# Mutating a nanobody against a bacterial VOC domain protein

The starting design is a 126-residue nanobody that rests its CDR2 and CDR3 loops against the target, a bacterial VOC domain-containing protein. Every structure and binding outcome here is a computer prediction, not a measurement.

Target sequence: MSLIIFSQVALTCQDQAATERFYTKNFGFKRARVALLPDGSQIVFIKMGDSAFYFELFQAQEESPIPAAVKDGYSFPSVRHLAFKVDNVDAKLAEMGEDAKITLGPVNFDDYIPGWRTVWLADPDGRIVEISQGFTDQENPPPLNKQ

Starting nanobody: EVQLVESGGGLVQAGDSLRLSCTASGRDTDFAAMAWFRQAPGKEREFVSVILLGRRMGDYADSVRGRFSISADSAKNTVYLQMNSLKPEDTAVYYCAVIEEGKGGVVRNPESYDHWGQGTQVTVSS

Predicted structure:
């Protein structure tokens, strides 16, 4: 069997440096590689801690043709949000300070999982980033309902 | 132009149940969240419950968790608050509020809410 690891998500950024600062400061990423291209532009790789996960940062070459995401993300087929698990949502928000641009929440989902608490934030380009605590798997997930 | 109309309040005994309704009407009734707040005489308005309409999941103040249940009927633009095992401490005017689609905010903070109903009185005698 081949090893499969979730390795990276590529982000197109209005400002690569602003995006790098946001994720480095708040989410434990560090610059891992800069690929300088022949036209003088660059692709920036930032790595999360000691993991094998990266963001690959591209410079935007045009404005977004769709409205900015709101709440916890787009309601049409897309990447709705990315999520980071933390020990304590409120402590993380306090640590982020002005970088924490709340788009929805915080809320407690204790009726589903005791201690499950979430909040949704905008990153520098308006992507929705979730911060959550307390998520756990079901031991025996039920079959999906008919839609 | 959004209007919120609450109903279902009244006078009940401790241990009883009540069901509050709040119906939204007007233009642009797509909301991020619908919530209930309450205000007892001489106190500040406090958070009771919220439902996040996109996720269809709710949250509750600790003082009501396990006794109150929030639900929504999107087809009717209506949110419900089922209040069970009522206590004299639950006596208050209950207000419905909404956060508009396209906005966000801290859902437990009344200042995040764009539209409010006029309120419905709930009185729980011991």
């Amino acid at each position: 069997m081949s090893l499969i690891i979730f390795s990276q998500v590529a982000l197109t950024c209005q400002d690569q440096a602003a995006t790098e600062r946001f994720y480095t400061k708040n989410f434990g990423f560090k610059r891992a590689r800069v690929a300088l291209l022949p036209d003088g532009s660059q692709i920036v790789f930032i790595k999360m801690g000691d993991s094998a996960f990266y963001f690959e940062l591209f410079q935007a070459q045009e404005e977004s043709p769709i409205p900015a995401a709101v709440k916890d993300g787009y309601s049409f087929p897309s990447v709705r949000h990315l999520a980071f698990k933390v020990d304590n949502v409120d402590a993380k928000l306090a640590e982020m300070g002005e970088d924490a641009k709340i788009t929805l929440g915080p809320v407690n989902f204790d009726d589903y999982i005791p201690g499950w608490r979430t909040v949704w934030l905008a990153d520098p380009d308006g992507r929705i980033v979730e911060i959550s605590q307390g998520f756990t798997d079901q031991e025996n997930p039920p079959p999906l309902n008919k839609q | 132009e959004v209007q919120l109309v609450e109903s279902g309040g009244g006078l009940v005994q401790a241990g009883d149940s009540l069901r509050l309704s709040c119906t939204a009407s007007g233009r642009d009734t797509d909301f991020a969240a619908m919530a209930w707040f309450r205000q007892a005489p001489g106190k500040e308005r406090e958070f009771v419950s919220v439902i996040l309409l996109g996720r269809r999941m709710g949250d509750y103040a600790d003082s009501v968790r396990g006794r109150f249940s929030i639900s929504a009927d999107s087809a009717k633009n209506t949110v419900y608050l089922q209040m069970n095992s009522l206590k004299p401490e639950d006596t208050a005017v209950y207000y419905c509020a909404v956060i508009e689609e396209g906005k966000g905010g801290v859902v437990r903070n009344p200042e995040s809410y764009d539209h409010w109903g006029q309120g419905t009185q709930v009185t729980v005698s011991s």

Residues are numbered sequentially along each chain, without an antibody numbering scheme.

In CDR2, L52 lies against the target's L104, V107, F109 and W120, and M57 against its F109, Y112 and W116. The nanobody's R55 touches target W120 and forms a salt bridge with D72, while its D59 meets target V107 and hydrogen-bonds to the backbone of N108. Framework residue R65 pairs with target D110.

The target's K71 touches A32 of CDR1 and forms a salt bridge with E101 of CDR3. Further along CDR3, G105 makes a backbone hydrogen bond with the target's own G105, which the nanobody's V107 also touches.

## 1. M57G

Replacing M57 in CDR2 with glycine is predicted to improve binding. Methionine lay against target F109, Y112 and W116, whereas glycine only grazes V107, N108 and F109, and the nanobody shifts position. Its A32 leaves target K71, and its L52 leaves F109 and W120.

In exchange, nanobody R56 forms a salt bridge with target D111, D59 forms one with target R117, and G58 bonds backbone to backbone with target N108. Removing the side chain seems to let CDR2 settle where these polar partners are within reach. This becomes the working design.

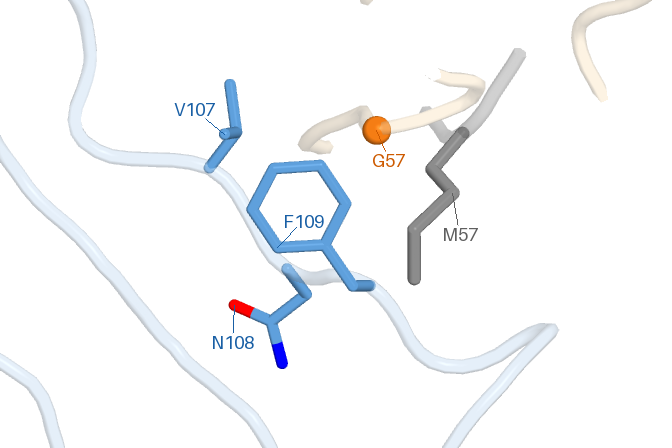
M57G near target V107, N108 and F109, with the old binder laid onto the new pose; close-ups show the old side chain in gray, the new one in orange and target residues in blue. Throughout, dashed lines are the polar contacts of just the one model drawn; a bond that most other predictions lack is treated as absent in the text.

## 2. G57Y

With tyrosine at the same position, predicted binding is far weaker. Glycine skimmed target V107, N108 and F109, but the variant cannot be placed reliably. There is probably no room for a ring where CDR2 runs so close to the target. G57 stays.

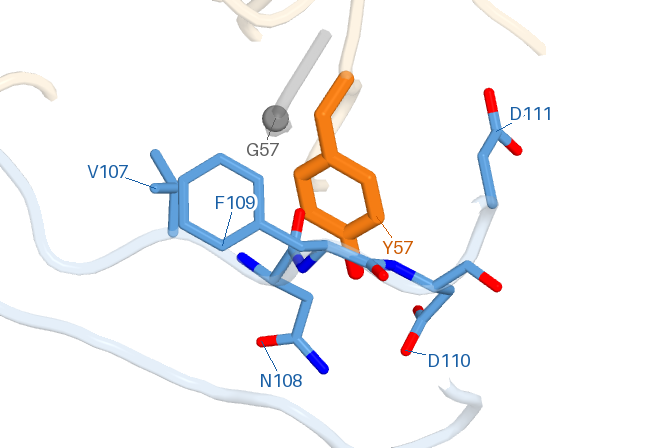
G57Y laid onto the earlier design's pose, near target V107, N108, F109, D110 and D111.

## 3. G105A

G105A, in CDR3, is expected to hurt. Alanine keeps the backbone hydrogen bonds that glycine makes to target T103 and G105, but its methyl group finds no partner, and nanobody L52 loses touch with target L104. The mutation may disturb the fit without adding anything in return. It is not kept.

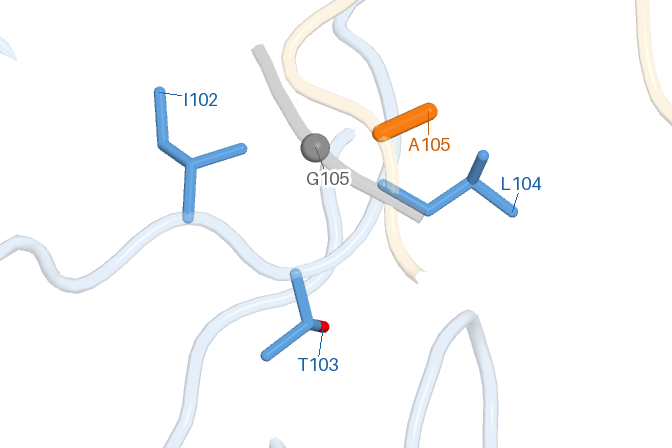
G105A beside target I102, T103 and L104.

## 4. G58L

Leucine at position 58 of CDR2 leaves predicted binding about the same. The hydrogen bond to target N108 survives, as it uses only backbone atoms, and neighboring D59 gains contact with target V107. The leucine side chain itself engages nothing, and the working design retains glycine.

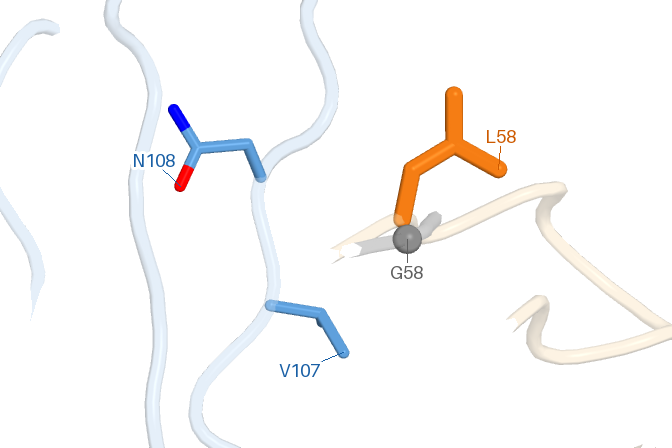
G58L beside target V107 and N108.

## 5. R55S/G104N

Predicted binding is stronger with R55S in CDR2 and G104N in CDR3. Serine keeps arginine's contact with target F109 and adds a hydrogen bond from its backbone to target Y112. At 104, glycine only brushed target K71, T103 and L104, while asparagine rests against V70 and T103 and hydrogen-bonds to the backbone of K71.

A small amide suits an exposed stretch of target backbone, but both sites gain interactions, so neither mutation can take the credit alone. Both are carried forward.

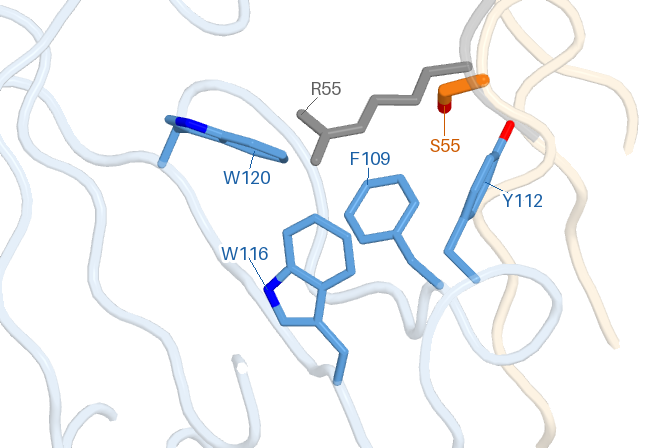
R55S with target F109, Y112, W116 and W120.

## 6. G57L/G105V

Combining G57L with G105V is predicted to impair binding. Both side chains find hydrophobic contacts: leucine with target V107 and F109, and valine with target K71 and L104, its backbone bonds intact.

The losses come elsewhere in CDR2. Nanobody S55 loses target F109 and Y112, and L52 loses target L104. Framework R65 also comes near the target's R117, another positive charge. These costs appear to outweigh the new packing, and the pair is set aside.

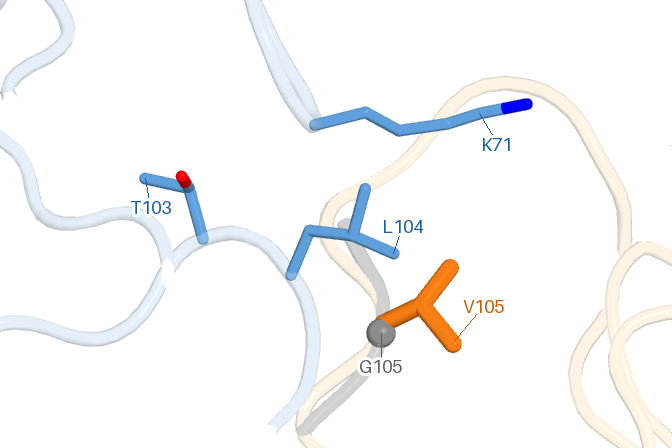
G105V with target K71, T103 and L104.

## 7. D59Q

D59Q is expected to hurt badly. This CDR2 aspartate forms a salt bridge with target R117, and with glutamine no dependable complex emerges. Glutamine can hydrogen-bond but is neutral and longer, which suggests that aspartate's charge and reach matter here. D59 stays.

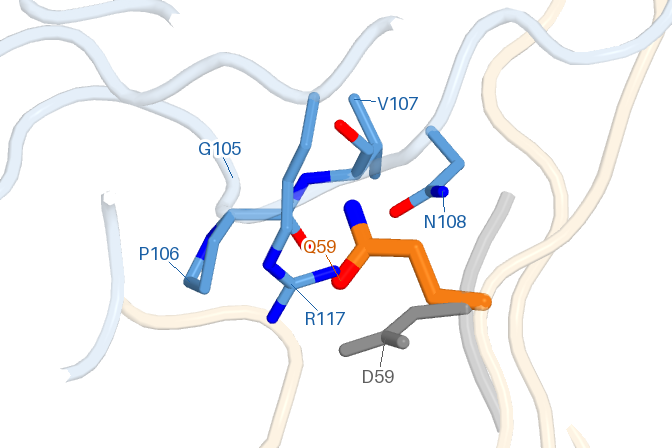
D59Q laid onto the earlier design's pose, near target G105, P106, V107, N108 and R117.

## 8. L52R

Arginine in place of CDR2's L52 makes predicted binding much weaker. Leucine sits against target L104 and V107, while the variant's position on the target is uncertain. Burying a long, charged side chain against this hydrophobic patch would probably be costly. Leucine is retained.

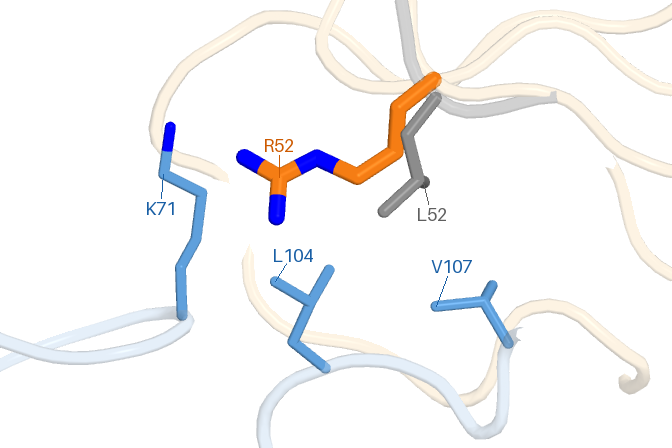
L52R laid onto the earlier design's pose, near target K71, L104 and V107.

## 9. N104W

N104W in CDR3 is predicted to impair binding severely. Asparagine fits against target V70 and T103 and bonds to the K71 backbone, but the tryptophan variant has no trustworthy placement. The large ring probably cannot fit the same space or reproduce the amide's bond. The working design keeps N104.

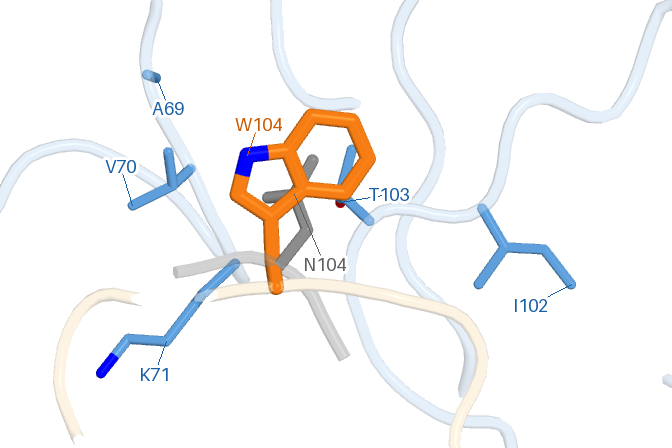
N104W laid onto the earlier design's pose, near target A69, V70, K71, I102 and T103.

## 10. G105V

On its own, G105V is expected to help. Valine preserves the backbone bonds to target T103 and G105 and adds contact with target K71 and L104. Nanobody V107 also gains contact with target P106.

Valine's branched side chain suits an extended backbone and appears to reach surface that alanine, tried on an earlier design, did not. The result also points to G57L as the liability in design 6. V105 joins the working design.

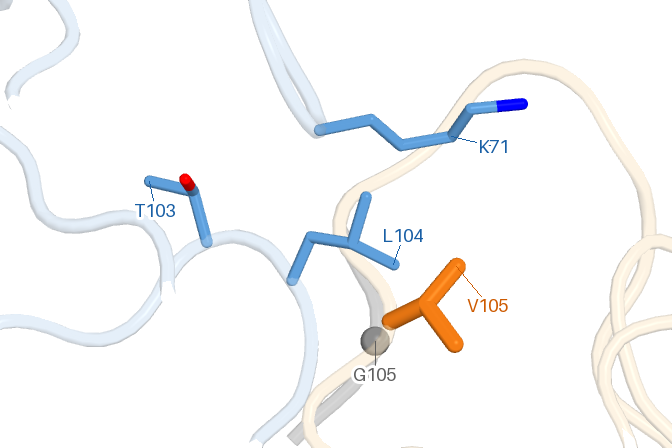
G105V with target K71, T103 and L104.

## 11. V107I

Predicted binding weakens when V107 in CDR3 becomes isoleucine. Valine touches target G105 and P106 and makes a backbone hydrogen bond with that glycine. Isoleucine keeps the packing and reaches target V107 too, but the hydrogen bond disappears. Its extra carbon may push the backbones out of alignment. Valine stays.

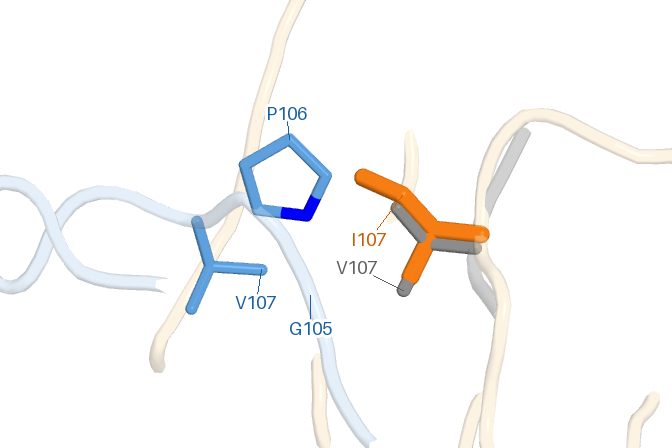
V107I with target G105, P106 and V107.

## 12. S55W/G58H

Two CDR2 mutations, S55W and G58H, together make little difference to predicted binding. Like serine, tryptophan touches target F109 and bonds through its backbone to Y112. Histidine keeps the backbone bond to target N108 and also touches and hydrogen-bonds to D110.

Both positions seem to accept large side chains, though the contacts do not explain why the added bond brings no net benefit. Neither mutation is adopted.

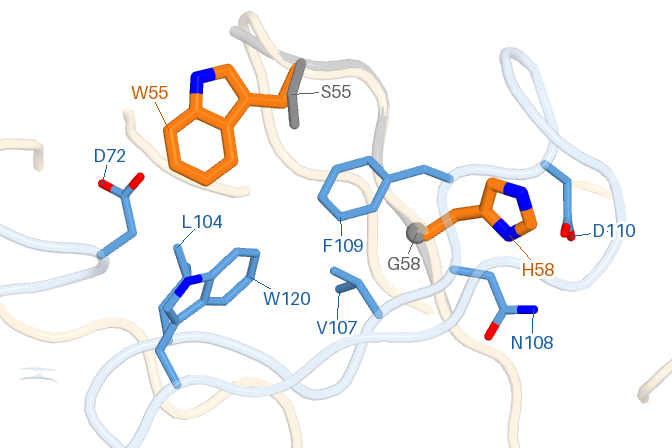
S55W/G58H with target D72, L104, V107, N108, F109, D110 and W120.

## 13. D59W/N104D

With D59W in CDR2 and N104D in CDR3, predicted binding falls sharply, and the complex cannot be modelled with confidence. Tryptophan removes the charge that paired with target R117. Aspartate has asparagine's shape but cannot donate a side-chain hydrogen bond, as asparagine probably does to the backbone of target K71. Either mutation could be responsible, and both are dropped.

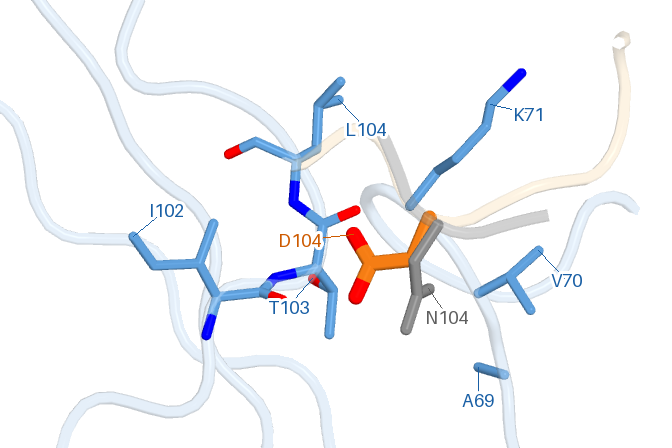
N104D laid onto the earlier design's pose, near target A69, V70, K71, I102, T103 and L104.

## 14. R56I

R56I in CDR2 is predicted to impair binding. Isoleucine touches target D111 and Y112 but gives up arginine's salt bridge with D111, and nanobody R65 again approaches target R117. A hydrocarbon side chain is likely a poor substitute for a positive charge beside this aspartate. R56 remains.

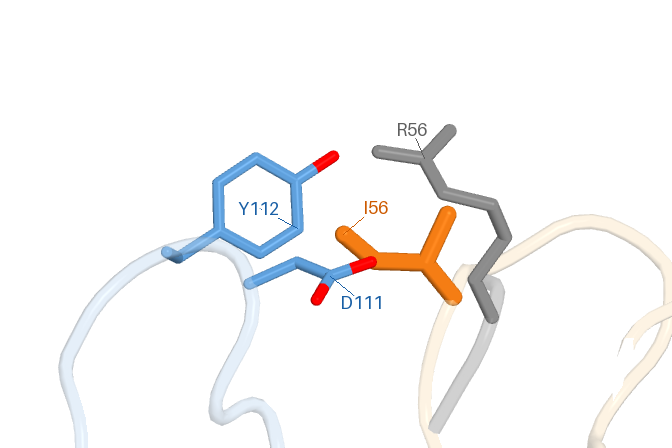
R56I with target D111 and Y112.

## 15. G57W/G102W

Tryptophans at 57 in CDR2 and 102 in CDR3 are expected to hurt greatly. The original glycines lightly touch the target, G57 at V107, N108 and F109, and G102 at V70. The double mutant finds no convincing fit. Crowding at 57 would match the tyrosine result, so little can be concluded about 102. Both glycines stay.

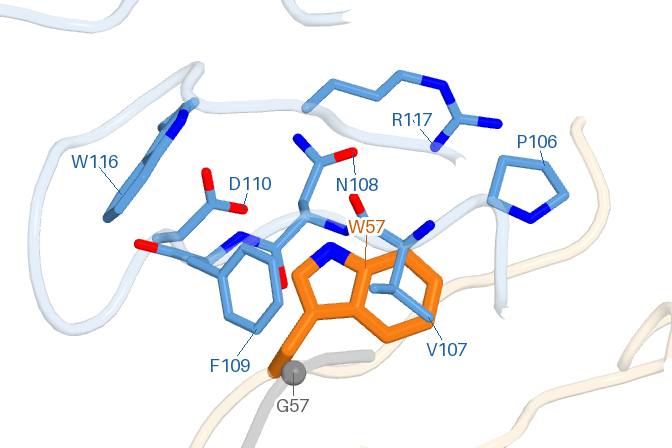
G57W laid onto the earlier design's pose, near target P106, V107, N108, F109, D110, W116 and R117.

## 16. G57L/G58N

Predicted binding is weaker for the CDR2 pair G57L/G58N. Leucine again meets target V107 and F109, asparagine keeps the backbone bond to target N108, and nanobody D59 gains a hydrogen bond to N108.

The losses of design 6 recur, however: nanobody S55 parts from target F109 and Y112, L52 parts from L104, and R65 nears R117. G57L is common to both designs, suggesting that it displaces the loop. The working design is unchanged.

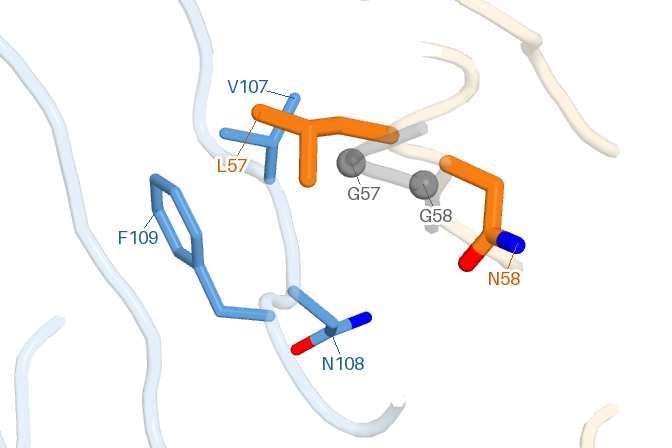
G57L/G58N with target V107, N108 and F109.

## 17. V107L

Leucine at 107 in CDR3 is predicted to impair binding heavily. It keeps valine's backbone bond and packing with target G105 but trades contact with target P106 for V107, while nanobody R65 moves near target R117. Leucine branches farther from the backbone and may fit less well, though these modest changes do not explain so large a drop. It is not kept.

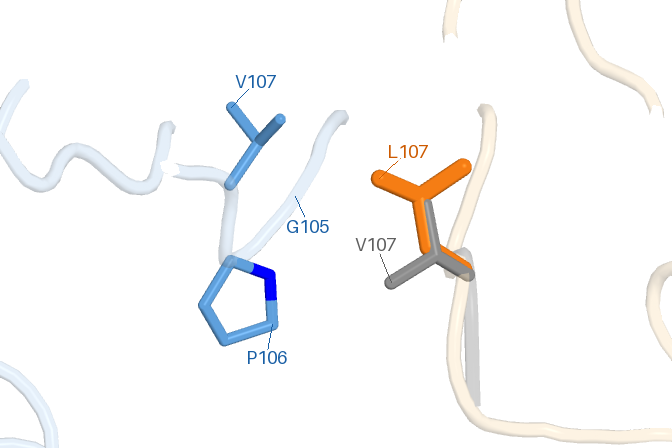
V107L with target G105, P106 and V107.

## 18. V107D

V107D is expected to hurt. Aspartate still touches target G105 but loses both the backbone bond and the contact with P106, and nanobody R65 sits near target R117. A charge probably suits this nonpolar spot poorly, although the contacts do not show why it costs less than leucine. Valine is retained.

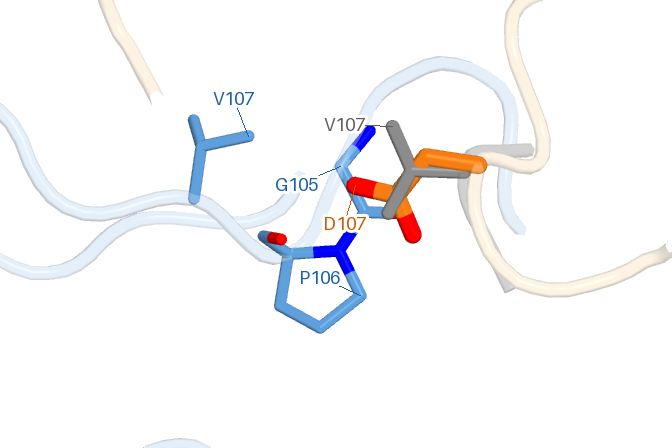
V107D with target G105, P106 and V107.

## The final design

The best design overall is design 10, carrying R55S/M57G/G104N/G105V. Its predicted binding is far stronger than that of the starting nanobody, and its interface is modelled with confidence.

Final nanobody: EVQLVESGGGLVQAGDSLRLSCTASGRDTDFAAMAWFRQAPGKEREFVSVILLGSRGGDYADSVRGRFSISADSAKNTVYLQMNSLKPEDTAVYYCAVIEEGKNVVVRNPESYDHWGQGTQVTVSS

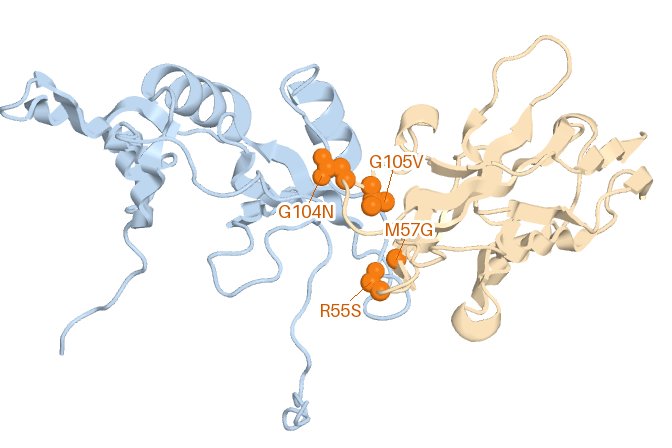
The whole final complex, with the target in pale blue, the nanobody in pale orange and side chains that differ from the start as orange spheres.

## What this target wants from a binder

The predictions favor a binder that follows the target's loop from I102 to Y112 closely, with backbone hydrogen bonds and compact hydrophobic side chains, flanked by complementary charges.

In CDR2, that means leucine at 52 against target L104 and V107, arginine at 56 for target D111, and aspartate at 59 for target R117. Glycine is favored at 57, apparently because it lets the loop lie close. Positions 55 and 58 hydrogen-bond through their backbones and appear tolerant of different side chains.

In CDR3, the predictions favor valine at 105, against target K71 and L104, and at 107, where only valine keeps both the backbone bond to target G105 and contact with P106. Asparagine at 104 suits the backbone of target K71, though it was introduced only alongside R55S. The nanobody's E101 pairs with target K71 and its V106 touches I102, but neither was varied.

The predictions argue against bulk at 57, tryptophan at 104, arginine at 52, and removing the charges at 56 or 59. Positive charge near target R117 also deserves caution: nanobody R65 approaches it in several designs with weaker predicted binding, and nanobody R108 remains close to it in the final one. Extra packing is a poor trade when it disrupts the backbone bonds and salt bridges already in place.